The target is a bacterial transcriptional regulator, possibly just one domain of it.

Target sequence: MDSQEFKRLRKKLGKNQRQMAELLAVSLKAIHSYEQGWRTVPPAVARQVYFLTSRLGAGDHRPCWDVTGCPEERKVNCPAWEFRSGEICWFVNGTLCDGTARKSWDDKMLVCRNCKMFANRVAD

Starting binder sequence: GSSPSASELRRLIRRLRRYARNYVEEVRREAEEAARAAGMSGDDEEEYVRDQVNVARQNMAYFRDIVLRNFLQ

Predicted structure:
Amino acid sequence: MDSQEFKRLRKKLGKNQRQMAELLAVSLKAIHSYEQGWRTVPPAVARQVYFLTSRLGAGDHRPCWDVTGCPEERKVNCPAWEFRSGEICWFVNGTLCDGTARKSWDDKMLVCRNCKMFANRVAD
Amino acid sequence: GSSPSASELRRLIRRLRRYARNYVEEVRREAEEAARAAGMSGDDEEEYVRDQVNVARQNMAYFRDIVLRNFLQ
Repeated sequence: MDSQEFKRLRKKLGKNQRQMAELLAVSLKAIHSYEQGWRTVPPAVARQVYFLTSRLGAGDHRPCWDVTGCPEERKVNCPAWEFRSGEICWFVNGTLCDGTARKSWDDKMLVCRNCKMFANRVAD
Repeated sequence: GSSPSASELRRLIRRLRRYARNYVEEVRREAEEAARAAGMSGDDEEEYVRDQVNVARQNMAYFRDIVLRNFLQ
């Protein structure tokens, strides 16, 4: 998440910088730094902003295994299935969409950014 | 759909707590690495890492609420 995307999503949430700081439990200085591009938006902050943005819509709540046609063996071994979190699979660490779990959320996001589970529900 | 048993719910909660602890620990490790790569030290590094851990715990609070809601439907 770059500074332009962070600012856009803050505005989409209907928050000023002070309200965003309270919502994310970070300092106002941190919010300002993210929007000016002086500091990179941390992965945990980005994940939280994407999560909150995903809750704004009356969008599609179908789980990922119904949308992507995930093979049964992969589905039943996936943490998205275990935690009944297929509607927010992009939020869940250790998902098996590429046949194996990624070691970090940033590595996972390389896969998720182009998936319709994320692009149509979180990124606009 | 069928309602979950009490033993299924207890197993889910145990796994969710382990998942949440592992997530927060991963965020802590990544925050420490990022702080060092950015040249932070001392109080600045400690504050940065603490803030990331607090955000990670908040992530897991939201996740837990979604998981339990979906499990109990």

All structures and binding effects described here come from computation, not from experiment.

The first candidate makes two changes in the binder's first helix, L12→W + Y19→L. L12 rests against the target's F83, while Y19 touches target F83, V92 and N93 and hydrogen-bonds to the N93 backbone. Predicted binding is about the same, so the starting binder remains the best design so far. W12 keeps F83 and adds a hydrogen bond to the backbone of target E82, whereas L19 retains only F83. A gain at one position may offset a loss at the other.

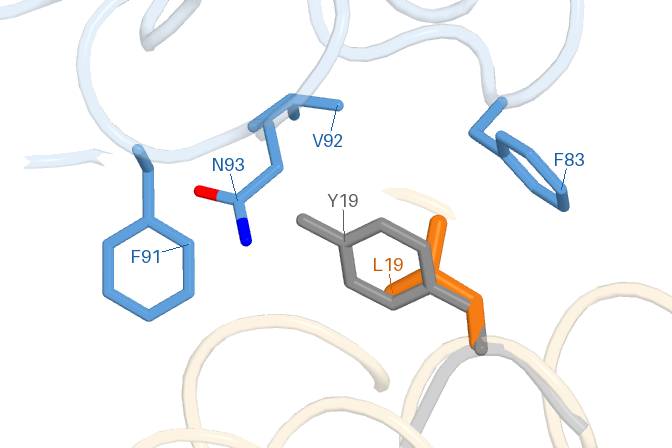
Y19→L near target F83, F91, V92 and N93, with the old side chain in gray, the new one in orange and target residues in blue. Throughout, dashed lines are the polar contacts of just the one model drawn; some don't hold up in repeat predictions, and the text doesn't count them.

Next comes V67→F in the second helix, where the valine touches target F83. This candidate performs on a par in silico and is not kept. The ring reaches target R84 as well as F83, but contacts fade elsewhere, including the one between binder L12 and target F83, which may cancel any benefit.

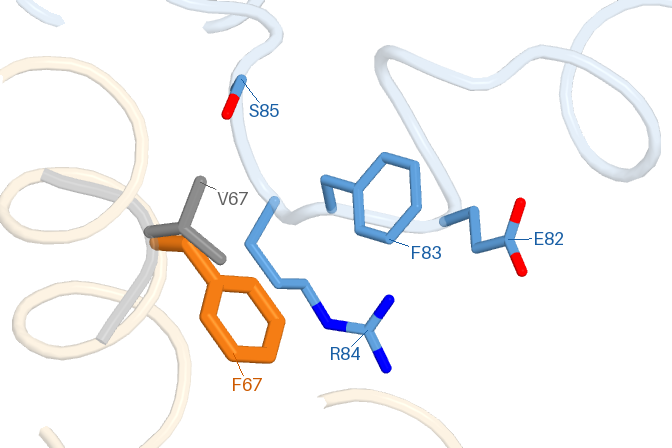
V67→F beside target E82, F83, R84 and S85.

V55→I lengthens a second-helix side chain that lies against target A44, V45 and Q48. Predicted affinity is essentially unchanged, and valine stays. Isoleucine meets the same residues, so its extra carbon seems to fit without adding anything useful.

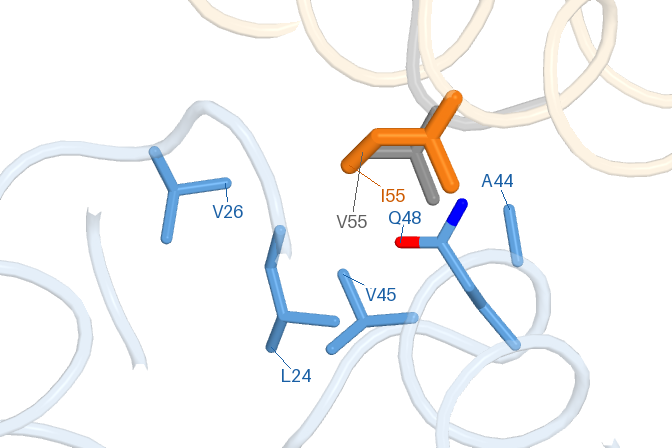
V55→I among target L24, V26, A44, V45 and Q48.

V67→Q + N70→H alters the end of the second helix. V67 contacts target F83, and N70 hydrogen-bonds to target E87 and the backbone of R84. Predicted binding is much weaker, and the pair is discarded. The modelled placement is too uncertain to read new contacts from. A polar amide may suit the aromatic F83 poorly, or histidine may fail to reproduce asparagine's hydrogen bonds.

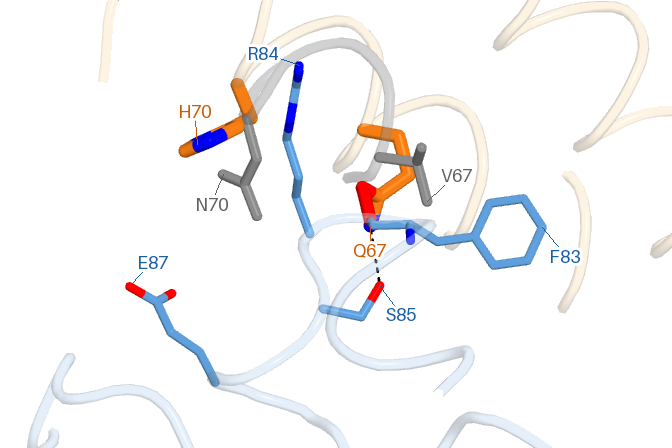
V67→Q + N70→H, shown with target F83, R84, S85 and E87.

R57→H changes a second-helix residue that has no consistent contact with the target. The candidate outperforms the starting binder in silico and becomes the best design so far. H57 makes no lasting contact either, and binder Q58 and M60 lose their links to target Q48 and F91, respectively. The contacts do not explain the gain.

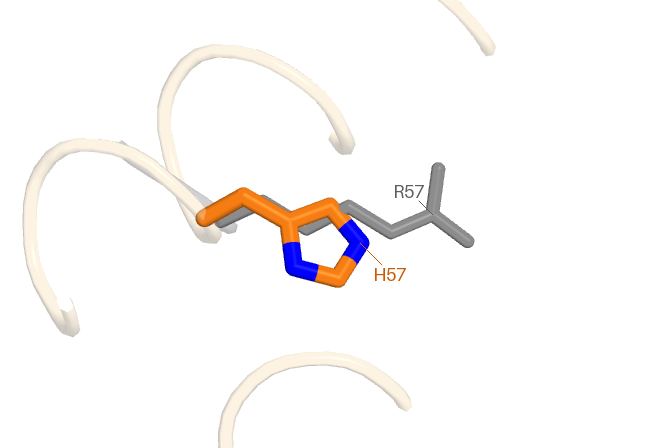
R57→H, with no target residue near enough to draw.

Back in the first helix, the next candidate is R15→K + L16→V. Both original residues touch target F83, and R15 also forms a salt bridge with target E82. Predicted affinity holds level, and neither change is adopted. Lysine preserves the salt bridge and both new residues still reach F83, suggesting that a positive charge and a hydrophobic neighbor can do this job in more than one form.

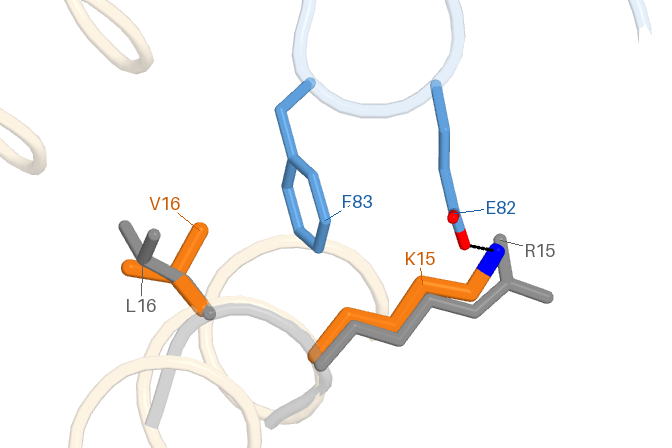
R15→K + L16→V facing target E82 and F83.

N59→S + A61→G shrinks two residues in the middle of the second helix. N59 lies against target Q48 and F91 and hydrogen-bonds to the backbone of A44, while A61 has no regular partner on the target. Predicted binding is stronger, and both changes are carried forward. S59 hydrogen-bonds to Q48 and still touches F91, G61 remains out of contact, and binder Y23 gains a hydrogen bond to target R47. A smaller residue at 59 may let the helix settle more comfortably, though the glycine's share cannot be separated out.

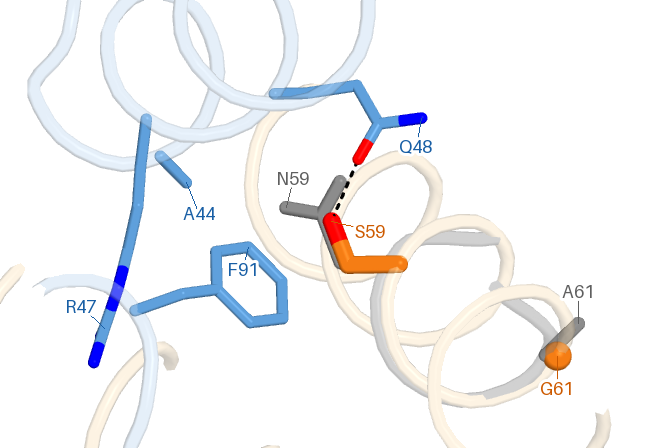
N59→S + A61→G near target A44, R47, Q48 and F91.

S59→L then replaces that serine, with its hydrogen bond to target Q48 and its contact with F91. The candidate underperforms badly in silico, so serine stays. Leucine touches more of the target, namely R47, Q48, F51 and F91, but cannot make the hydrogen bond. It probably crowds a tight spot, a reminder that more contact need not mean a better fit.

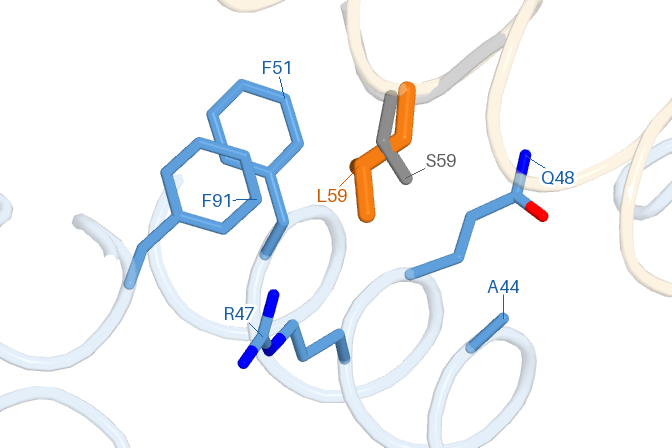
S59→L among target A44, R47, Q48, F51 and F91.

M40→Y sits in the loop between the binder's helices, where methionine makes no sustained contact with the target. There is no real shift in predicted affinity, and the change is left behind. Tyrosine leans against target R39, but this peripheral contact appears to be worth little.

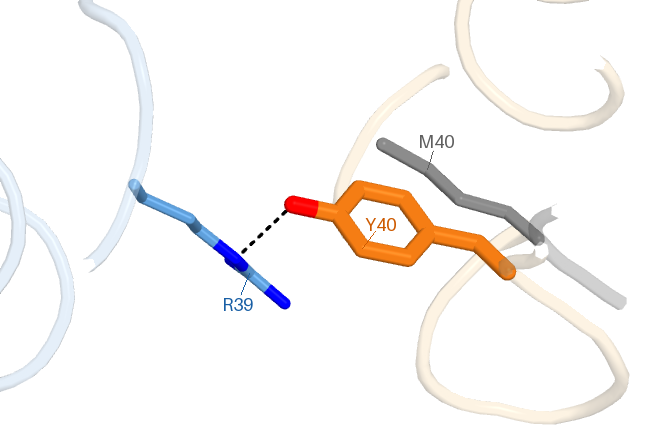
M40→Y next to target R39.

E26→V + S59→R involves both helices. E26 hydrogen-bonds to target N93, and S59 engages target Q48 and F91. Predicted affinity is far lower, and the candidate is dropped. V26 loses touch with the target, while R59 hydrogen-bonds to the F91 backbone but brings its positive charge close to target R47. Bulk and repulsion at 59 are plausible causes, and the lost bond to N93 may contribute.

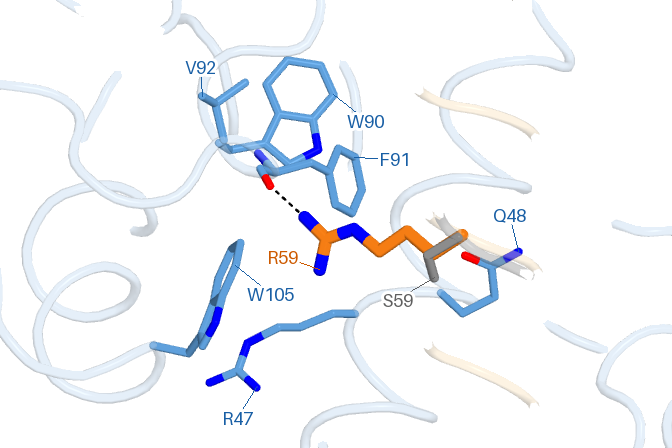
S59→R surrounded by target R47, Q48, W90, F91, V92 and W105.

L12→F + M40→Y puts aromatic rings in place of a leucine that touches target F83 and the unengaged loop methionine. In silico it merely matches the best design so far and is not kept. F12 still meets F83, and Y40 only grazes target R39, so the rings seem to offer little that is new.

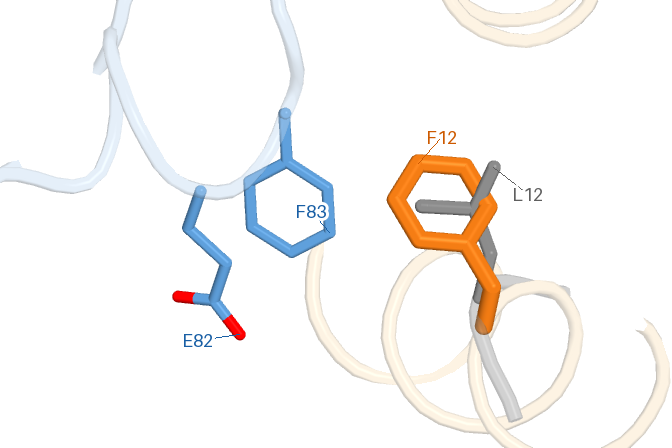
L12→F beside target E82 and F83.

Y48→S + S59→A trims two second-helix residues. Y48 rests on target P42, and S59 has its hydrogen bond to target Q48 and its contact with F91. Predicted binding is comparable, and the pair is not adopted. S48 hydrogen-bonds to target R39, binder D44 forms a salt bridge with target K29, and binder D51 bonds to target S27. A59 keeps only F91. The new polar contacts may simply balance those given up.

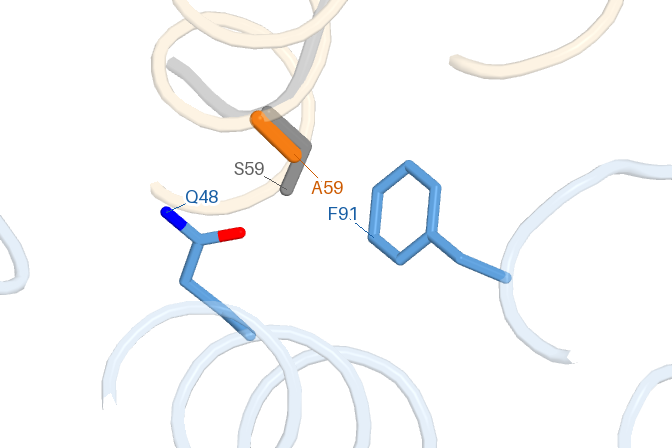
S59→A near target Q48 and F91.

Y48→S + V67→A again removes the tyrosine from target P42, this time also shortening the valine that touches target F83. Predicted affinity is higher, making this the best design so far. S48 bonds to target R39, and A67 still reaches F83. Binder M40, D44 and E47 pick up target R39, K29 and S27, respectively. The smaller side chains may let the helix lie closer along the target. The previous candidate hints that Y48→S is not sufficient, but neither change is tested alone.

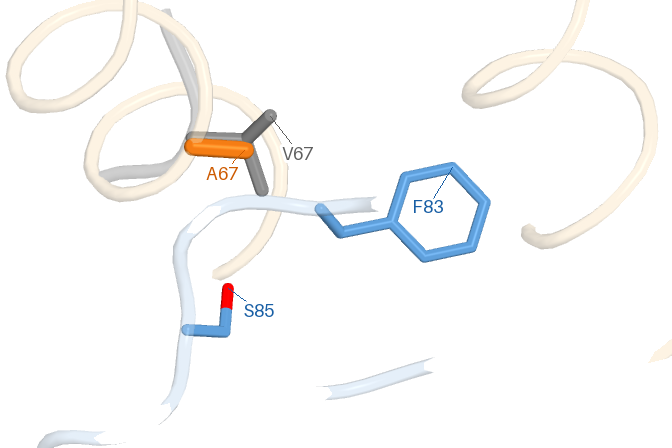
V67→A beside target F83 and S85.

D44→E lengthens the acid near the start of the second helix that now pairs with target K29. Predicted binding stays much as it was, and aspartate is retained. Glutamate forms its salt bridge with target R39 instead, apparently an even trade between two positive partners.

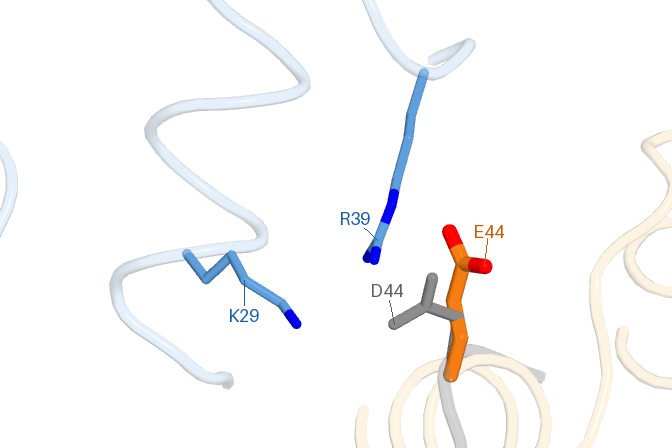
D44→E with target K29 and R39.

D44→H + D51→F replaces two acids in the second helix. D44 pairs with target K29, while D51 touches target V26 and hydrogen-bonds to both the side chain and backbone of S27. Much weaker predicted binding rules this candidate out. H44 only brushes target R39, F51 of the binder meets target V26 and S27 without hydrogen bonds, and binder N54 loses its bond to the backbone of target A25. Dismantling this polar network is the likely cost, though the blame cannot be divided between the changes.

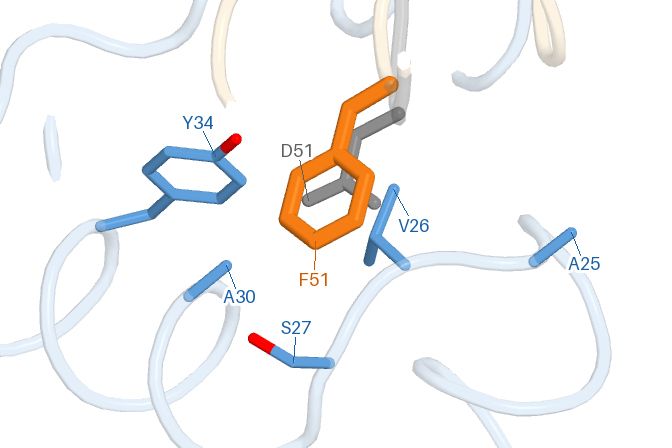
D51→F near target A25, V26, S27, A30 and Y34.

S59→A, now on its own, removes the hydroxyl that bonds to target Q48 from a residue that also touches F91. The candidate holds even in silico, and serine is kept. Alanine preserves the F91 contact without the hydrogen bond. This suggests that leucine's earlier penalty came from its size more than from the missing hydroxyl.

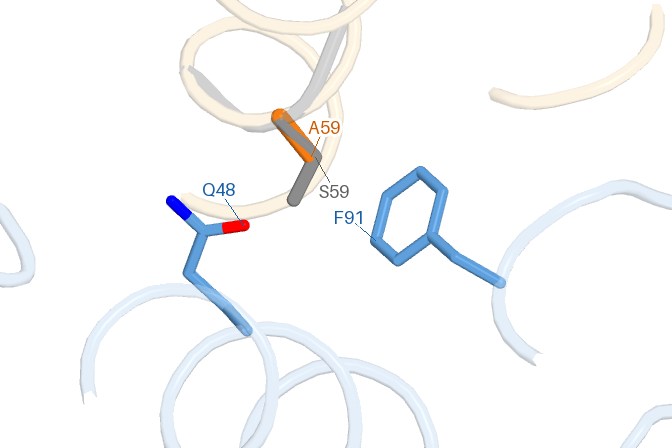
S59→A alongside target Q48 and F91.

S3→P + I13→L changes a residue in the binder's opening loop and another in the first helix, neither in regular contact with the target. Predicted affinity is similar, and the changes are not carried forward. The replacements also stay clear of the target, which probably explains the lack of effect.

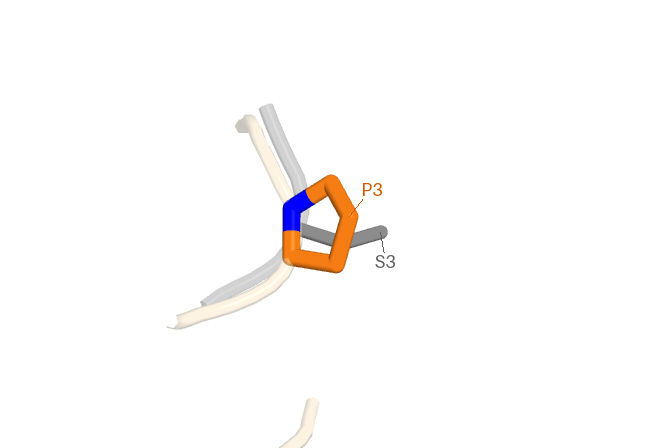
S3→P, with no target residue close enough to show.

L12→F + S59→I enlarges the leucine on target F83 and the serine at target Q48 and F91. This candidate underperforms by a wide margin in silico and is set aside. F12 touches target F83 and R84, I59 presses against target Q48, F51 and F91, and the salt bridge from binder D44 to target K29 disappears. Since L12→F was tolerated in an earlier pair, bulk at 59 is the likelier cause.

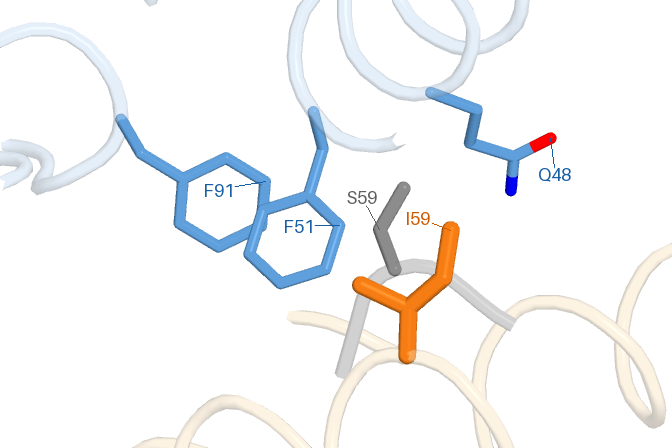
S59→I against target Q48, F51 and F91.

E30→D + V55→F shortens a first-helix glutamate that only skims target S104 and enlarges the valine now nestled against target L24, V45 and Q48. Predicted affinity is much lower, and both changes are rejected. D30 just grazes target P43, F55 retains only Q48, and binder M40, E47 and D51 each lose a contact. The ring probably overfills a space that accepted isoleucine and displaces the helix, although E30→D could also play a part.

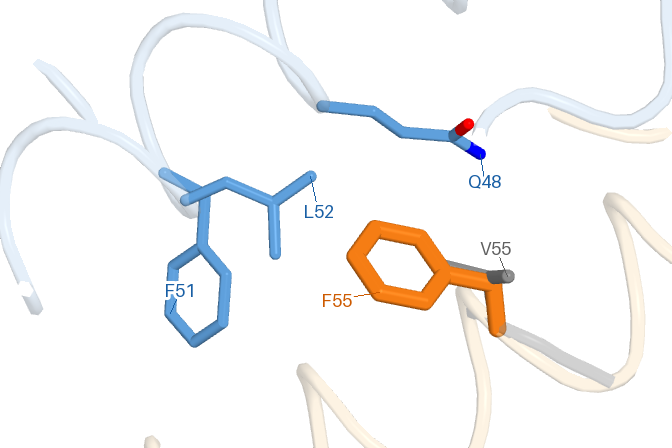
V55→F near target Q48, F51 and L52, with the old binder laid onto the new pose.

The best design overall is the one produced by Y48→S + V67→A, which also carries R57→H, N59→S and A61→G. Its predicted binding is much stronger than the starting binder's, and its interface is modelled with confidence.

Final binder sequence: GSSPSASELRRLIRRLRRYARNYVEEVRREAEEAARAAGMSGDDEEESVRDQVNVAHQSMGYFRDIALRNFLQ

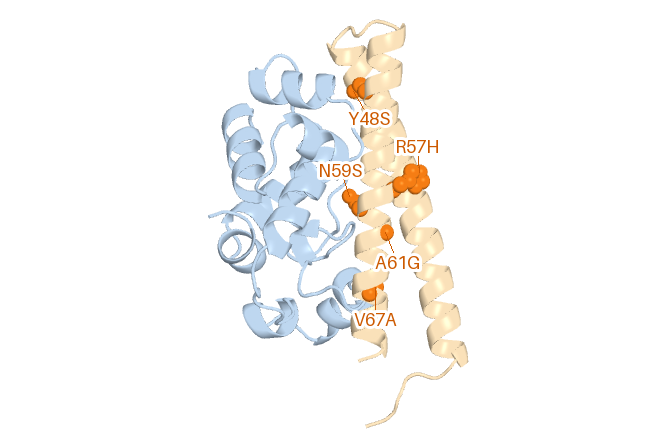
The final complex, with the target in pale blue, the binder in pale orange and side chains that differ from the start as orange spheres.

For this target, the predictions favor hydrophobic coverage of its F83, F91, F51 and I88. Binder L12, L16, Y19, F63 and A67 surround F83, M60 and F63 meet F91, and Y62 and I66 cover F51, with I66 also reaching I88. Larger rings at 12 or 67 bring no clear gain. In the middle of the second helix, the predictions favor restraint: serine or alanine at binder position 59, and valine or isoleucine at 55.

Polar contacts frame this core. The favored design has a positive charge at binder position 15 for target E82, Y23 for target R47, and N70 for target R84 and E87. Near the start of its second helix, acids at 44 and 47 face target K29, S48 bonds to target R39, and D51 bonds to target S27. The predictions argue most clearly against bulk at 59. On the evidence of paired changes, they also disfavor phenylalanine at 55, removing the acids at 44 and 51 together, and combining glutamine at 67 with histidine at 70.